# Two Helices on a Methionine- and Phenylalanine-Rich Surface

This site poses a mixed chemical problem. The target, a DUF2383 domain-containing protein from a Clostridiaceae bacterium, offers a helical surface where Ile20, Phe47, Met50 and Met51 lie close to Phe66 and Met68 from a neighboring loop. Around these greasy side chains stand charged and polar ones: Glu17, Glu21, Lys40, Gln43, Glu44 and Asp55. A binder must cover the hydrophobic patches without leaving polar groups poorly matched.

Target sequence: MYERTIDSLNQLILNQEEMIESYGRLIKDLEDHELKGILKKVQESHFAQMMVMSDRIIELGGEPKFDMGLIGTIDDMRYNHDRKKDLTDLENARICLDAEKFFVEKLSLFETDEIDTTSLELIQKSVNMQQENIKQLEEYINKKEVMQ

The starting binder was a minibinder of 72 residues.

Starting binder sequence: SAMELAFEIYEELLRIKARARENGIKLSDDDEDRLNRRMARLVVAGADGGDPDEEEIEEIRELLAEFREEVS

Backbone model:
Amino acid sequence: MYERTIDSLNQLILNQEEMIESYGRLIKDLEDHELKGILKKVQESHFAQMMVMSDRIIELGGEPKFDMGLIGTIDDMRYNHDRKKDLTDLENARICLDAEKFFVEKLSLFETDEIDTTSLELIQKSVNMQQENIKQLEEYINKKEVMQ
Amino acid sequence: SAMELAFEIYEELLRIKARARENGIKLSDDDEDRLNRRMARLVVAGADGGDPDEEEIEEIRELLAEFREEVS
């Protein structure tokens, strides 16, 4: 029985959905088209990972679970950053970077011996994909901070 | 919103895939990939704050209808 794997993947697809929805809200507030492009690519990668993980849940005989209207890590960080002023593009980029690092940590918690090999490979691919996105986002932030 | 529509469409696709599995039907990998890319574009377009592209939505719905019939 793959009950633990299905439960783990359902927690992960919920986290993917939270990130996708949060990017949808955040990107609209940005002015810099370079940053918008980077974050749209990151958003797209979360959607691709969600699709692959959902497909795996179905392969294992489970039911993928979705819940619209989610408030996620990015939204929490934006709300708590400074309620009295608008966030700059650089501040939003920093928030996204921190949220993505947290997301990678969460993915890594599910890389356990209780998860079957095929599902572990999917999780590892997600880690690798988001680490590449993190690197691109770090390069953007470093470039903009040096230019200040 | 385009984001809500995209997730509604994706949820329907997942039901179709679950039915395919129950019936022992394998959907075309190429057709799934094309549909997934179209849906990803819809999600990303929603981030720009505009209305959904009606032509893109219709193409997605046509593909879904083909999958639904295939797994019947």
């Amino acid at each position: 029985m793959y009950e633990r794997t299905i439960d783990s993947l359902n927690q992960l697809i919920l986290n993917q959905e939270e990130m996708i929805e949060s990017y949808g809200r955040l990107i609209k507030d940005l002015e810099d088209h370079e940053l918008k492009g980077i974050l749209k690519k990151v958003q797209e990668s979360h959607f691709a990972q969600m699709m692959v993980m959902s497909d795996r849940i179905i392969e294992l005989g489970g039911e993928p679970k979705f819940d619209m209207g989610l408030i996620g890590t990015i939204d929490d960080m934006r709300y708590n950053h400074d309620r009295k002023k608008d966030l700059t593009d650089l501040e939003n980029a920093r928030i996204c970077l921190d949220a993505e690092k947290f997301f990678v940590e969460k993915l890594s918690l599910f890389e356990t011996d209780e998860i079957d090999t095929t599902s572990l490979e999917l999780i590892q691919k997600s880690v690798n994909m988001q680490q590449e996105n993190i690197k691109q986002l770090e390069e953007y932030i470093n470039k903009k901070e040096v230019m200040q | 919103s385009a984001m809500e529509l995209a997730f509604e469409i994706y949820e329907e696709l997942l039901r179709i895939k679950a039915r395919a599995r129950e019936n022992g039907i394998k959907l075309s990998d190429d057709d799934e990939d094309r549909l997934n890319r179209r849906m990803a574009r819809l999600v990303v377009a929603g981030a720009d704050g505009g209305d959904p592209d009606e032509e893109e939505i219709e193409e997605i719905r046509e593909l879904l209808a083909e999958f639904r019939e295939e797994v019947s």

Two of its helices faced the target. On helix 1, Met3, Phe7, Tyr10 and Leu14 supplied most of the nonpolar contact, while Lys17 paired with target Asp55 and Arg21 hydrogen-bonded to the backbone of target Ile58 and Glu59. On helix 2, Met39, Ala40 and Val43 met target Phe47, and Asp48 paired with target Lys40.

The structures were modelled, and whether a mutation strengthened, weakened or preserved binding was likewise judged by computation, not measured. Each variant below was compared with the reference, meaning the best design up to that point.

## The first helix, from Glu4 to Lys17

The first variant carried p.Phe7Leu. In the starting binder, Phe7 sat on helix 1 against target Glu17, Ile20, Met50 and Met68. When p.Phe7Leu was put into the binder, predicted affinity for the target held about level, and the starting design remained the reference. Leu7 touched target Glu21, Phe66 and Met68 instead, while binder Leu14 lost contacts with Ser54, Ile58 and Phe66. A smaller nonpolar side chain was apparently tolerated here, though it brought no predicted gain.

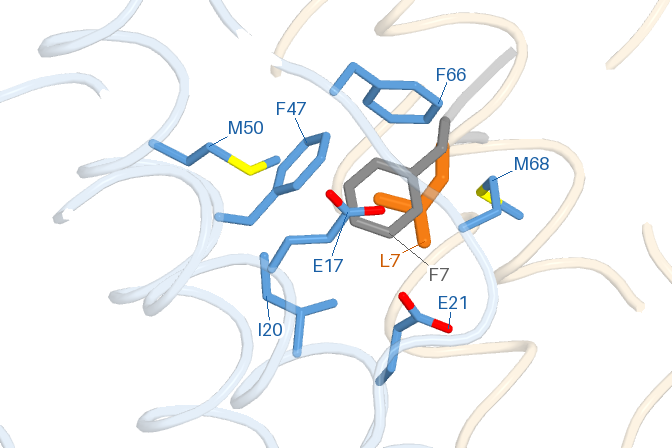
Close-up of p.Phe7Leu with target residues Glu17, Ile20, Met50, Phe66 and Met68; the old side chain is gray, the new one orange and the target's residues blue. In every panel, a dashed line is a polar contact in that particular model; some don't hold up in repeat predictions, and the text doesn't count them.

Next came p.Glu4Met, near the start of the same helix, where Glu4 lay against target Met68. It seemed from the prediction that the p.Glu4Met variant would bind the target far less strongly than the reference, which was kept. Met4 still touched Met68, and binder Phe7 gained Glu21, but Lys17 lost its packing on Asp55 and Val44 its contact with Glu44. These modest shifts do not explain so large a drop.

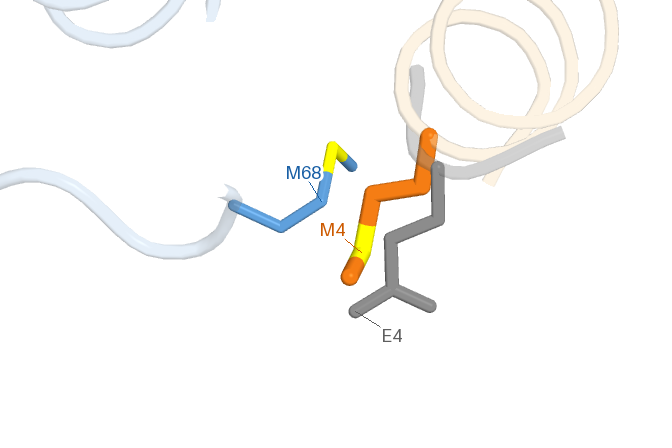
Close-up of p.Glu4Met beside target Met68.

The third variant, p.Lys17Arg, kept the positive charge at a helix 1 position where Lys17 formed a salt bridge with target Asp55. Introduced into the binder, p.Lys17Arg gave a predicted affinity that was severely compromised, and the reference did not change. The model could not place Arg17 dependably, so no new contacts can be described. Since the charge was the same, the larger head group of arginine may have fitted less well beside Asp55.

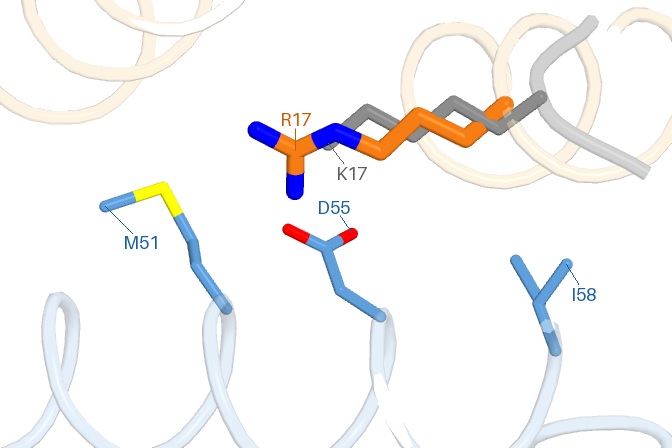
Close-up of p.Lys17Arg, laid onto the earlier design's pose, with target residues Met51, Asp55 and Ile58.

## The second helix around Asp48, Val43 and Ala40

Attention now passes to helix 2 and p.Asp48Asn. Asp48 had formed a salt bridge with target Lys40. Predicted binding with p.Asp48Asn improved, and this variant became the new reference. Asn48 hydrogen-bonded to target Gln43 in place of the salt bridge. Elsewhere, Phe7 lost Ile20, Val43 lost Gln43 and Val44 lost Lys40, so a count of contacts would not have foretold the gain. One possibility is that a neutral amide was a better match for the amide of Gln43.

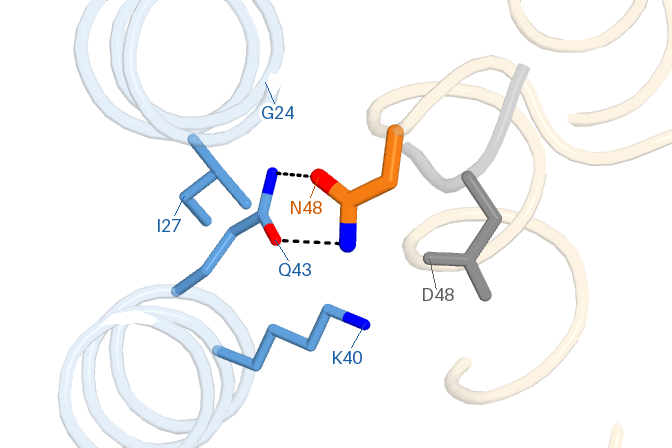
Close-up of p.Asp48Asn, with the old binder laid onto the new pose, near target residues Lys40 and Gln43.

One helical turn or so earlier on helix 2, p.Val43Ile enlarged a side chain that rested on target Phe47. For the binder in complex with the target, p.Val43Ile was predicted to be an affinity-reducing change, and the reference carrying Asn48 stood. Ile43 kept the contact with Phe47, but binder Tyr10 lost its own contact with that ring. The added bulk may have crowded the space that the two binder residues shared around Phe47.

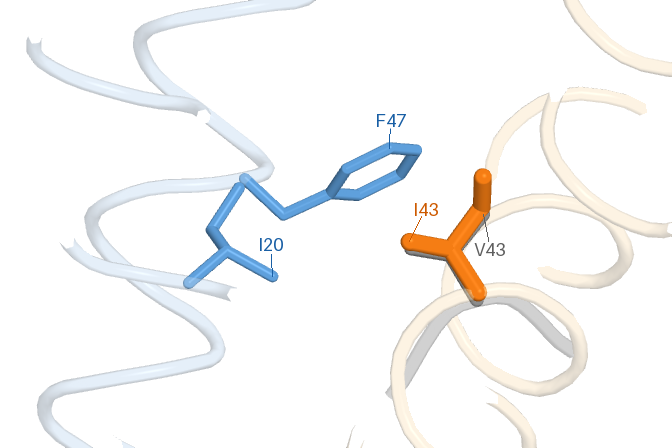
Close-up of p.Val43Ile with target residues Ile20 and Phe47.

Position 48 was then revisited with p.Asn48Tyr, which replaced the side chain hydrogen-bonded to target Gln43 with a large aromatic one. When p.Asn48Tyr was put into the binder, predicted affinity for the target fell sharply; Asn48 was retained. Tyr48 had no reliable modelled position, so its contacts are unknown. A ring of this size may simply have been too big for the place that asparagine occupied.

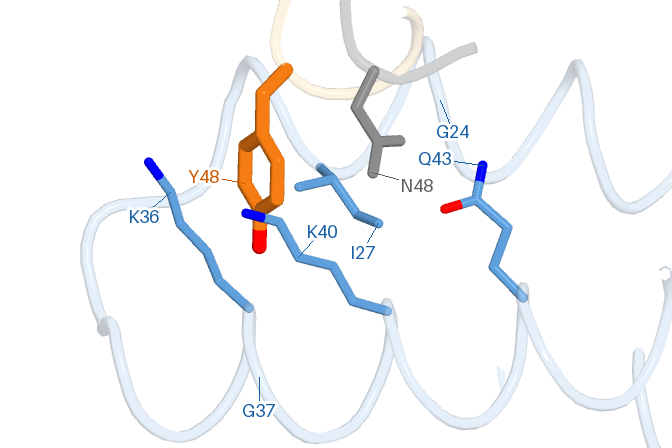
Close-up of p.Asn48Tyr, laid onto the earlier design's pose, with target residues Lys40 and Gln43 among its neighbors.

The related variant p.Asn48Phe put a ring without a hydroxyl at the same site, again in place of the hydrogen bond to target Gln43. It seemed that the p.Asn48Phe variant, too, would bind the target much less strongly than the reference, according to the prediction, and it was not carried forward. Phe48 also lacked a trustworthy placement. Besides its size, phenylalanine has no polar group with which to replace the lost hydrogen bond.

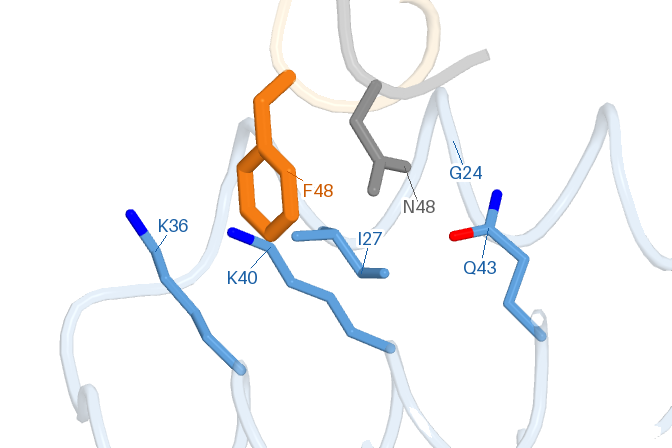
Close-up of p.Asn48Phe, laid onto the earlier design's pose, with target residues Lys40 and Gln43 among its neighbors.

In p.Ala40Lys, a small residue on helix 2 that touched target Phe47 gave way to a long, charged one. Introduced into the binder, p.Ala40Lys gave a predicted affinity that was badly compromised, leaving the reference as it was. Lys40 of the binder still lay against Phe47. A likely cost was holding a positive charge close to an aromatic, largely nonpolar surface, with no salt bridge modelled in return.

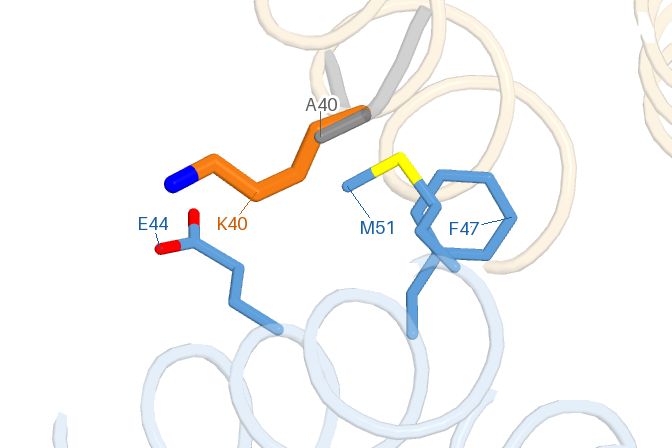
Close-up of p.Ala40Lys with target residues Glu44, Phe47 and Met51.

## Leu14 and the return to helix 2

On helix 1, p.Leu14Phe altered a residue that filled a space between target Ser54, Ile58, Pro64 and Phe66. Predicted binding with p.Leu14Phe worsened, and Leu14 stayed in the reference. Phe14 touched Met51, Ser54, Asp55, Ile58 and Pro64, but no longer Phe66, which binder Phe7 lost as well. Tyr10 gained a hydrogen bond to Ser54, and Val44 a contact with Gln43. The larger ring may have disturbed the packing around Phe66 by more than its new contacts repaid.

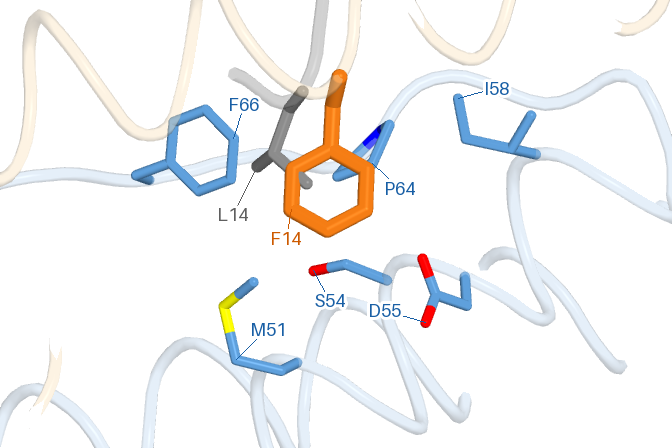
Close-up of p.Leu14Phe with target residues Met51, Ser54, Asp55, Ile58, Pro64 and Phe66.

The variant p.Asn48Ser tried a small polar side chain where Asn48 hydrogen-bonded to target Gln43. For the binder in complex with the target, p.Asn48Ser was predicted to be a strongly affinity-reducing change, so asparagine was kept. Ser48 made only marginal contact with Lys40. Phe7 gained Ile20 and Phe47, and Tyr10 exchanged its contact with Phe47 for a hydrogen bond to the backbone of Met51. Serine was probably too short to restore the bond to Gln43.

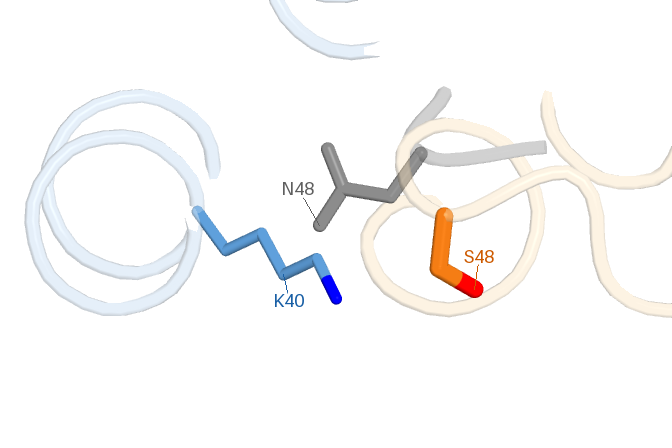
Close-up of p.Asn48Ser, with the old binder laid onto the new pose, near target Lys40.

With p.Val43Ala, the side chain resting on target Phe47 was trimmed. When p.Val43Ala was put into the binder, predicted affinity for the target dropped steeply, and Val43 was retained. Ala43 still touched Phe47. Tyr10 gained hydrogen bonds to the backbone of Met50 and to Ser54 while losing its packing on Met50, and Met39 gained Met51. The smaller side chain probably covered less of the Phe47 ring, a loss the new hydrogen bonds did not offset.

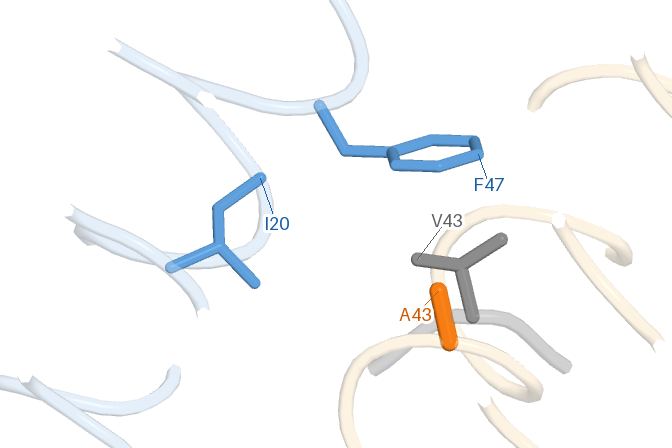
Close-up of p.Val43Ala with target residues Ile20 and Phe47.

The same contact with target Phe47 was put to a different test by p.Val43Asp, which exchanged a nonpolar side chain for a charged one. It seemed that the p.Val43Asp variant would bind the target far less strongly than the reference, again as a prediction, and the reference was unaltered. Asp43 could not be positioned with any certainty. A carboxylate is a poor substitute for valine against an aromatic ring, which may account for the fall.

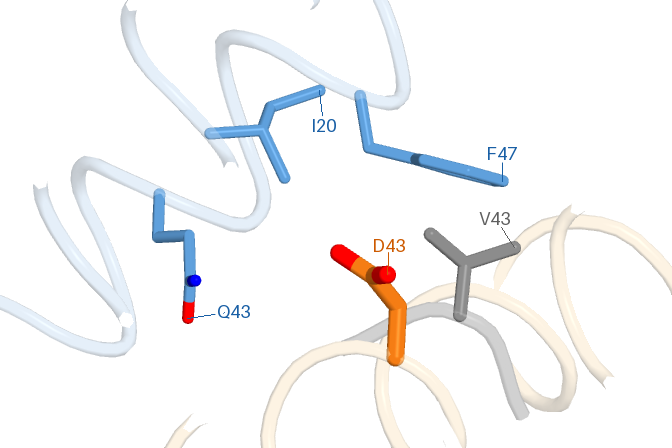
Close-up of p.Val43Asp with target residues Ile20, Gln43 and Phe47.

At position 40, p.Ala40Gln introduced a longer but uncharged side chain where alanine had touched only target Phe47. Introduced into the binder, p.Ala40Gln gave a predicted affinity that was essentially conserved, and Ala40 remained in the reference. Gln40 hydrogen-bonded to the backbone of Glu44 and touched both Glu44 and Phe47. The additional contacts brought no clear benefit; ordering a flexible side chain may have cancelled their value.

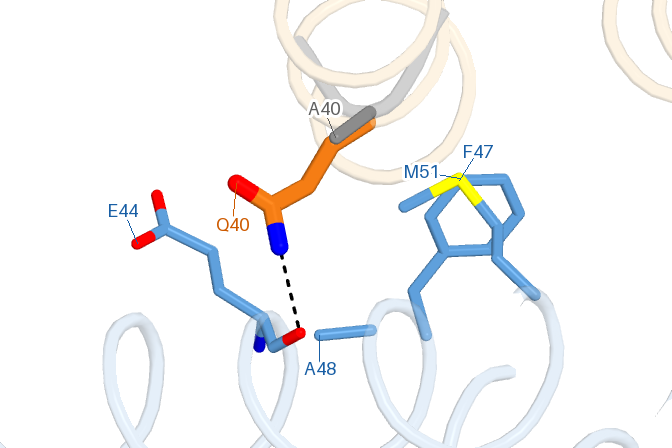
Close-up of p.Ala40Gln with target residues Glu44, Phe47 and Met51.

## Both helices around Phe47 and Phe66

The variant p.Phe7Met returned to helix 1, where Phe7 now touched target Glu17, Met50, Phe66 and Met68. Predicted binding with p.Phe7Met improved, and the variant, which also carried Asn48, became the reference. Met7 kept Met50, Phe66 and Met68 but gave up Glu17, and Tyr10 lost Phe47. With fewer contacts overall, the gain is not obvious from the model; a flexible, unbranched nonpolar chain may have suited this pocket better than a rigid ring.

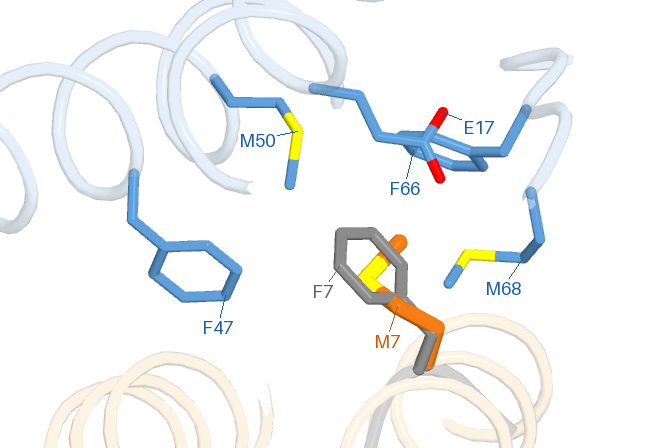
Close-up of p.Phe7Met with target residues Glu17, Met50, Phe66 and Met68.

Also on helix 1, p.Glu11Lys reversed the charge of a residue lying against target Phe66. For the binder in complex with the target, p.Glu11Lys was predicted to be a severely affinity-reducing change, and Glu11 was kept. Lys11 formed salt bridges with Glu17 and Asp67 and still touched Phe66, but the binder shifted on the target. Met7 gained Glu17 and Phe47, and Tyr10 a hydrogen bond to the backbone of Met51; Met3 lost Glu21 and Met68, and Tyr10 lost Phe66. The new charge pairs perhaps failed to repay that disrupted packing.

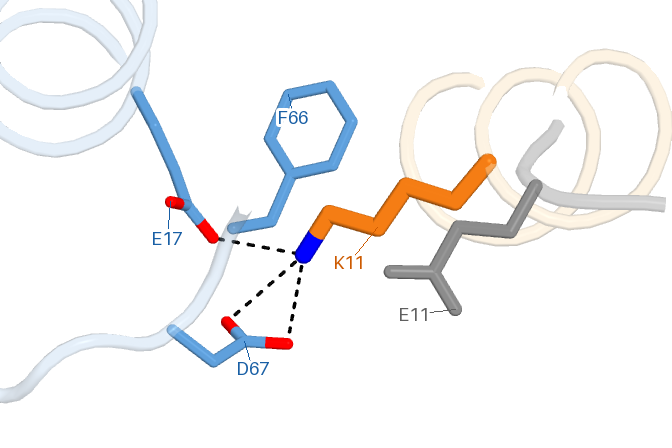
Close-up of p.Glu11Lys with target residues Glu17, Phe66 and Asp67.

On helix 2, p.Ala40Thr offered a compact side chain with both a methyl and a hydroxyl group, in place of an alanine that touched target Phe47. When p.Ala40Thr was put into the binder, predicted affinity for the target rose, and this variant became the reference. Thr40 touched Glu44 as well as Phe47. Tyr10 and Met39 each gained Phe47, and Val44 gained Lys40. Threonine may have added contact while remaining small and uncharged.

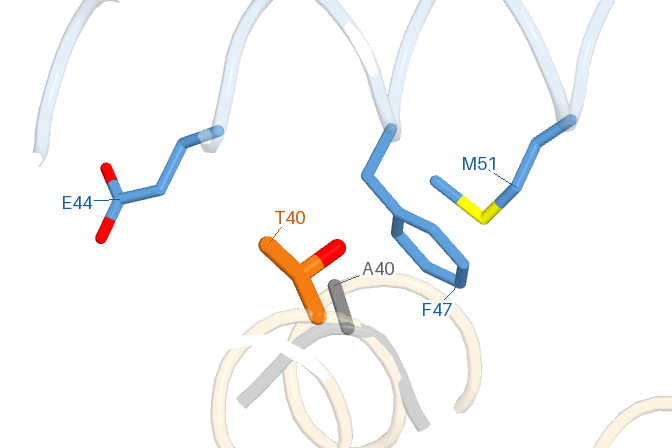
Close-up of p.Ala40Thr with target residues Glu44, Phe47 and Met51.

Near the start of helix 1, p.Met3Phe replaced a side chain that touched target Ile20, Glu21 and Met68. It seemed that the p.Met3Phe variant would bind the target about as strongly as the reference, by the same kind of prediction, so Met3 was retained. Phe3 kept all three contacts and added Glu17, while Ala47 gained Ile20. Either large nonpolar side chain apparently served this position.

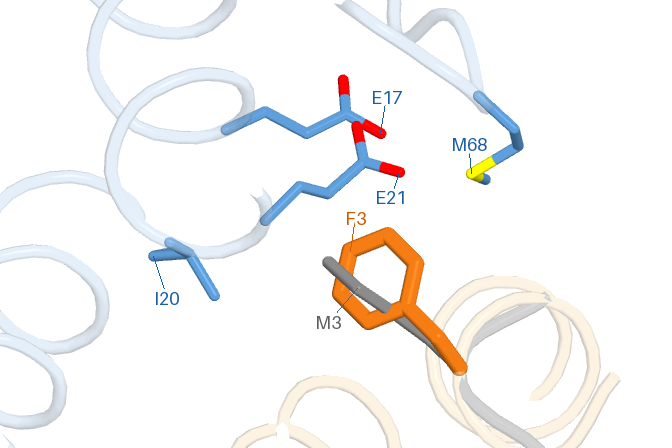
Close-up of p.Met3Phe with target residues Glu17, Ile20, Glu21 and Met68.

## The assembled interface

The best design was therefore p.Phe7Met + p.Ala40Thr + p.Asp48Asn, predicted to bind far more strongly than the starting binder.

Final binder sequence: SAMELAMEIYEELLRIKARARENGIKLSDDDEDRLNRRMTRLVVAGANGGDPDEEEIEEIRELLAEFREEVS

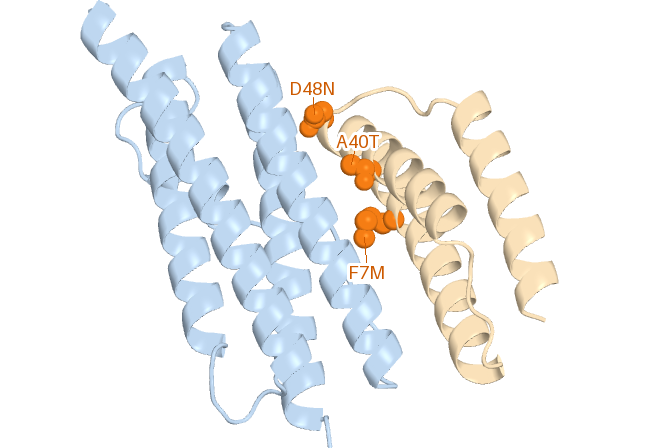
The whole final complex, with the target pale blue, the binder pale orange and the side chains that differ from the start shown as orange spheres.

## What this target wants from a binder

The predictions favor a nonpolar core shared by two helices. On helix 1, position 7 favored methionine over phenylalanine; leucine only matched phenylalanine, and in an earlier background. Position 3 accepted methionine or phenylalanine, whereas position 14 favored leucine over the larger phenylalanine. Tyr10, never varied, bridged Phe47, Met50, Met51 and Phe66 of the target in the final model.

On helix 2, target Phe47 called for side chains of well-judged size. Valine was favored at position 43 over isoleucine, alanine and aspartate. Position 40 favored threonine, tolerated alanine or glutamine, and fared badly with lysine.

Polar positions appeared equally particular. Asparagine at position 48, hydrogen-bonded to target Gln43, was favored over aspartate, serine and both aromatic residues tried. Lysine at 17, paired with target Asp55, was favored over arginine, so matching charge alone was not enough. Glutamate was favored at positions 4 and 11, though the contacts do not explain its advantage at position 4. Arg21 was not varied, but its hydrogen bonds to the backbone of target Ile58 and Glu59 make it a sensible residue to keep.

The predictions advise against placing charge beside Phe47, putting bulky rings at position 48, or pursuing new salt bridges at the expense of the packing around Phe66 and Met68. They also caution against counting contacts: two of the three favored mutations lost more than they gained, and were still predicted to help.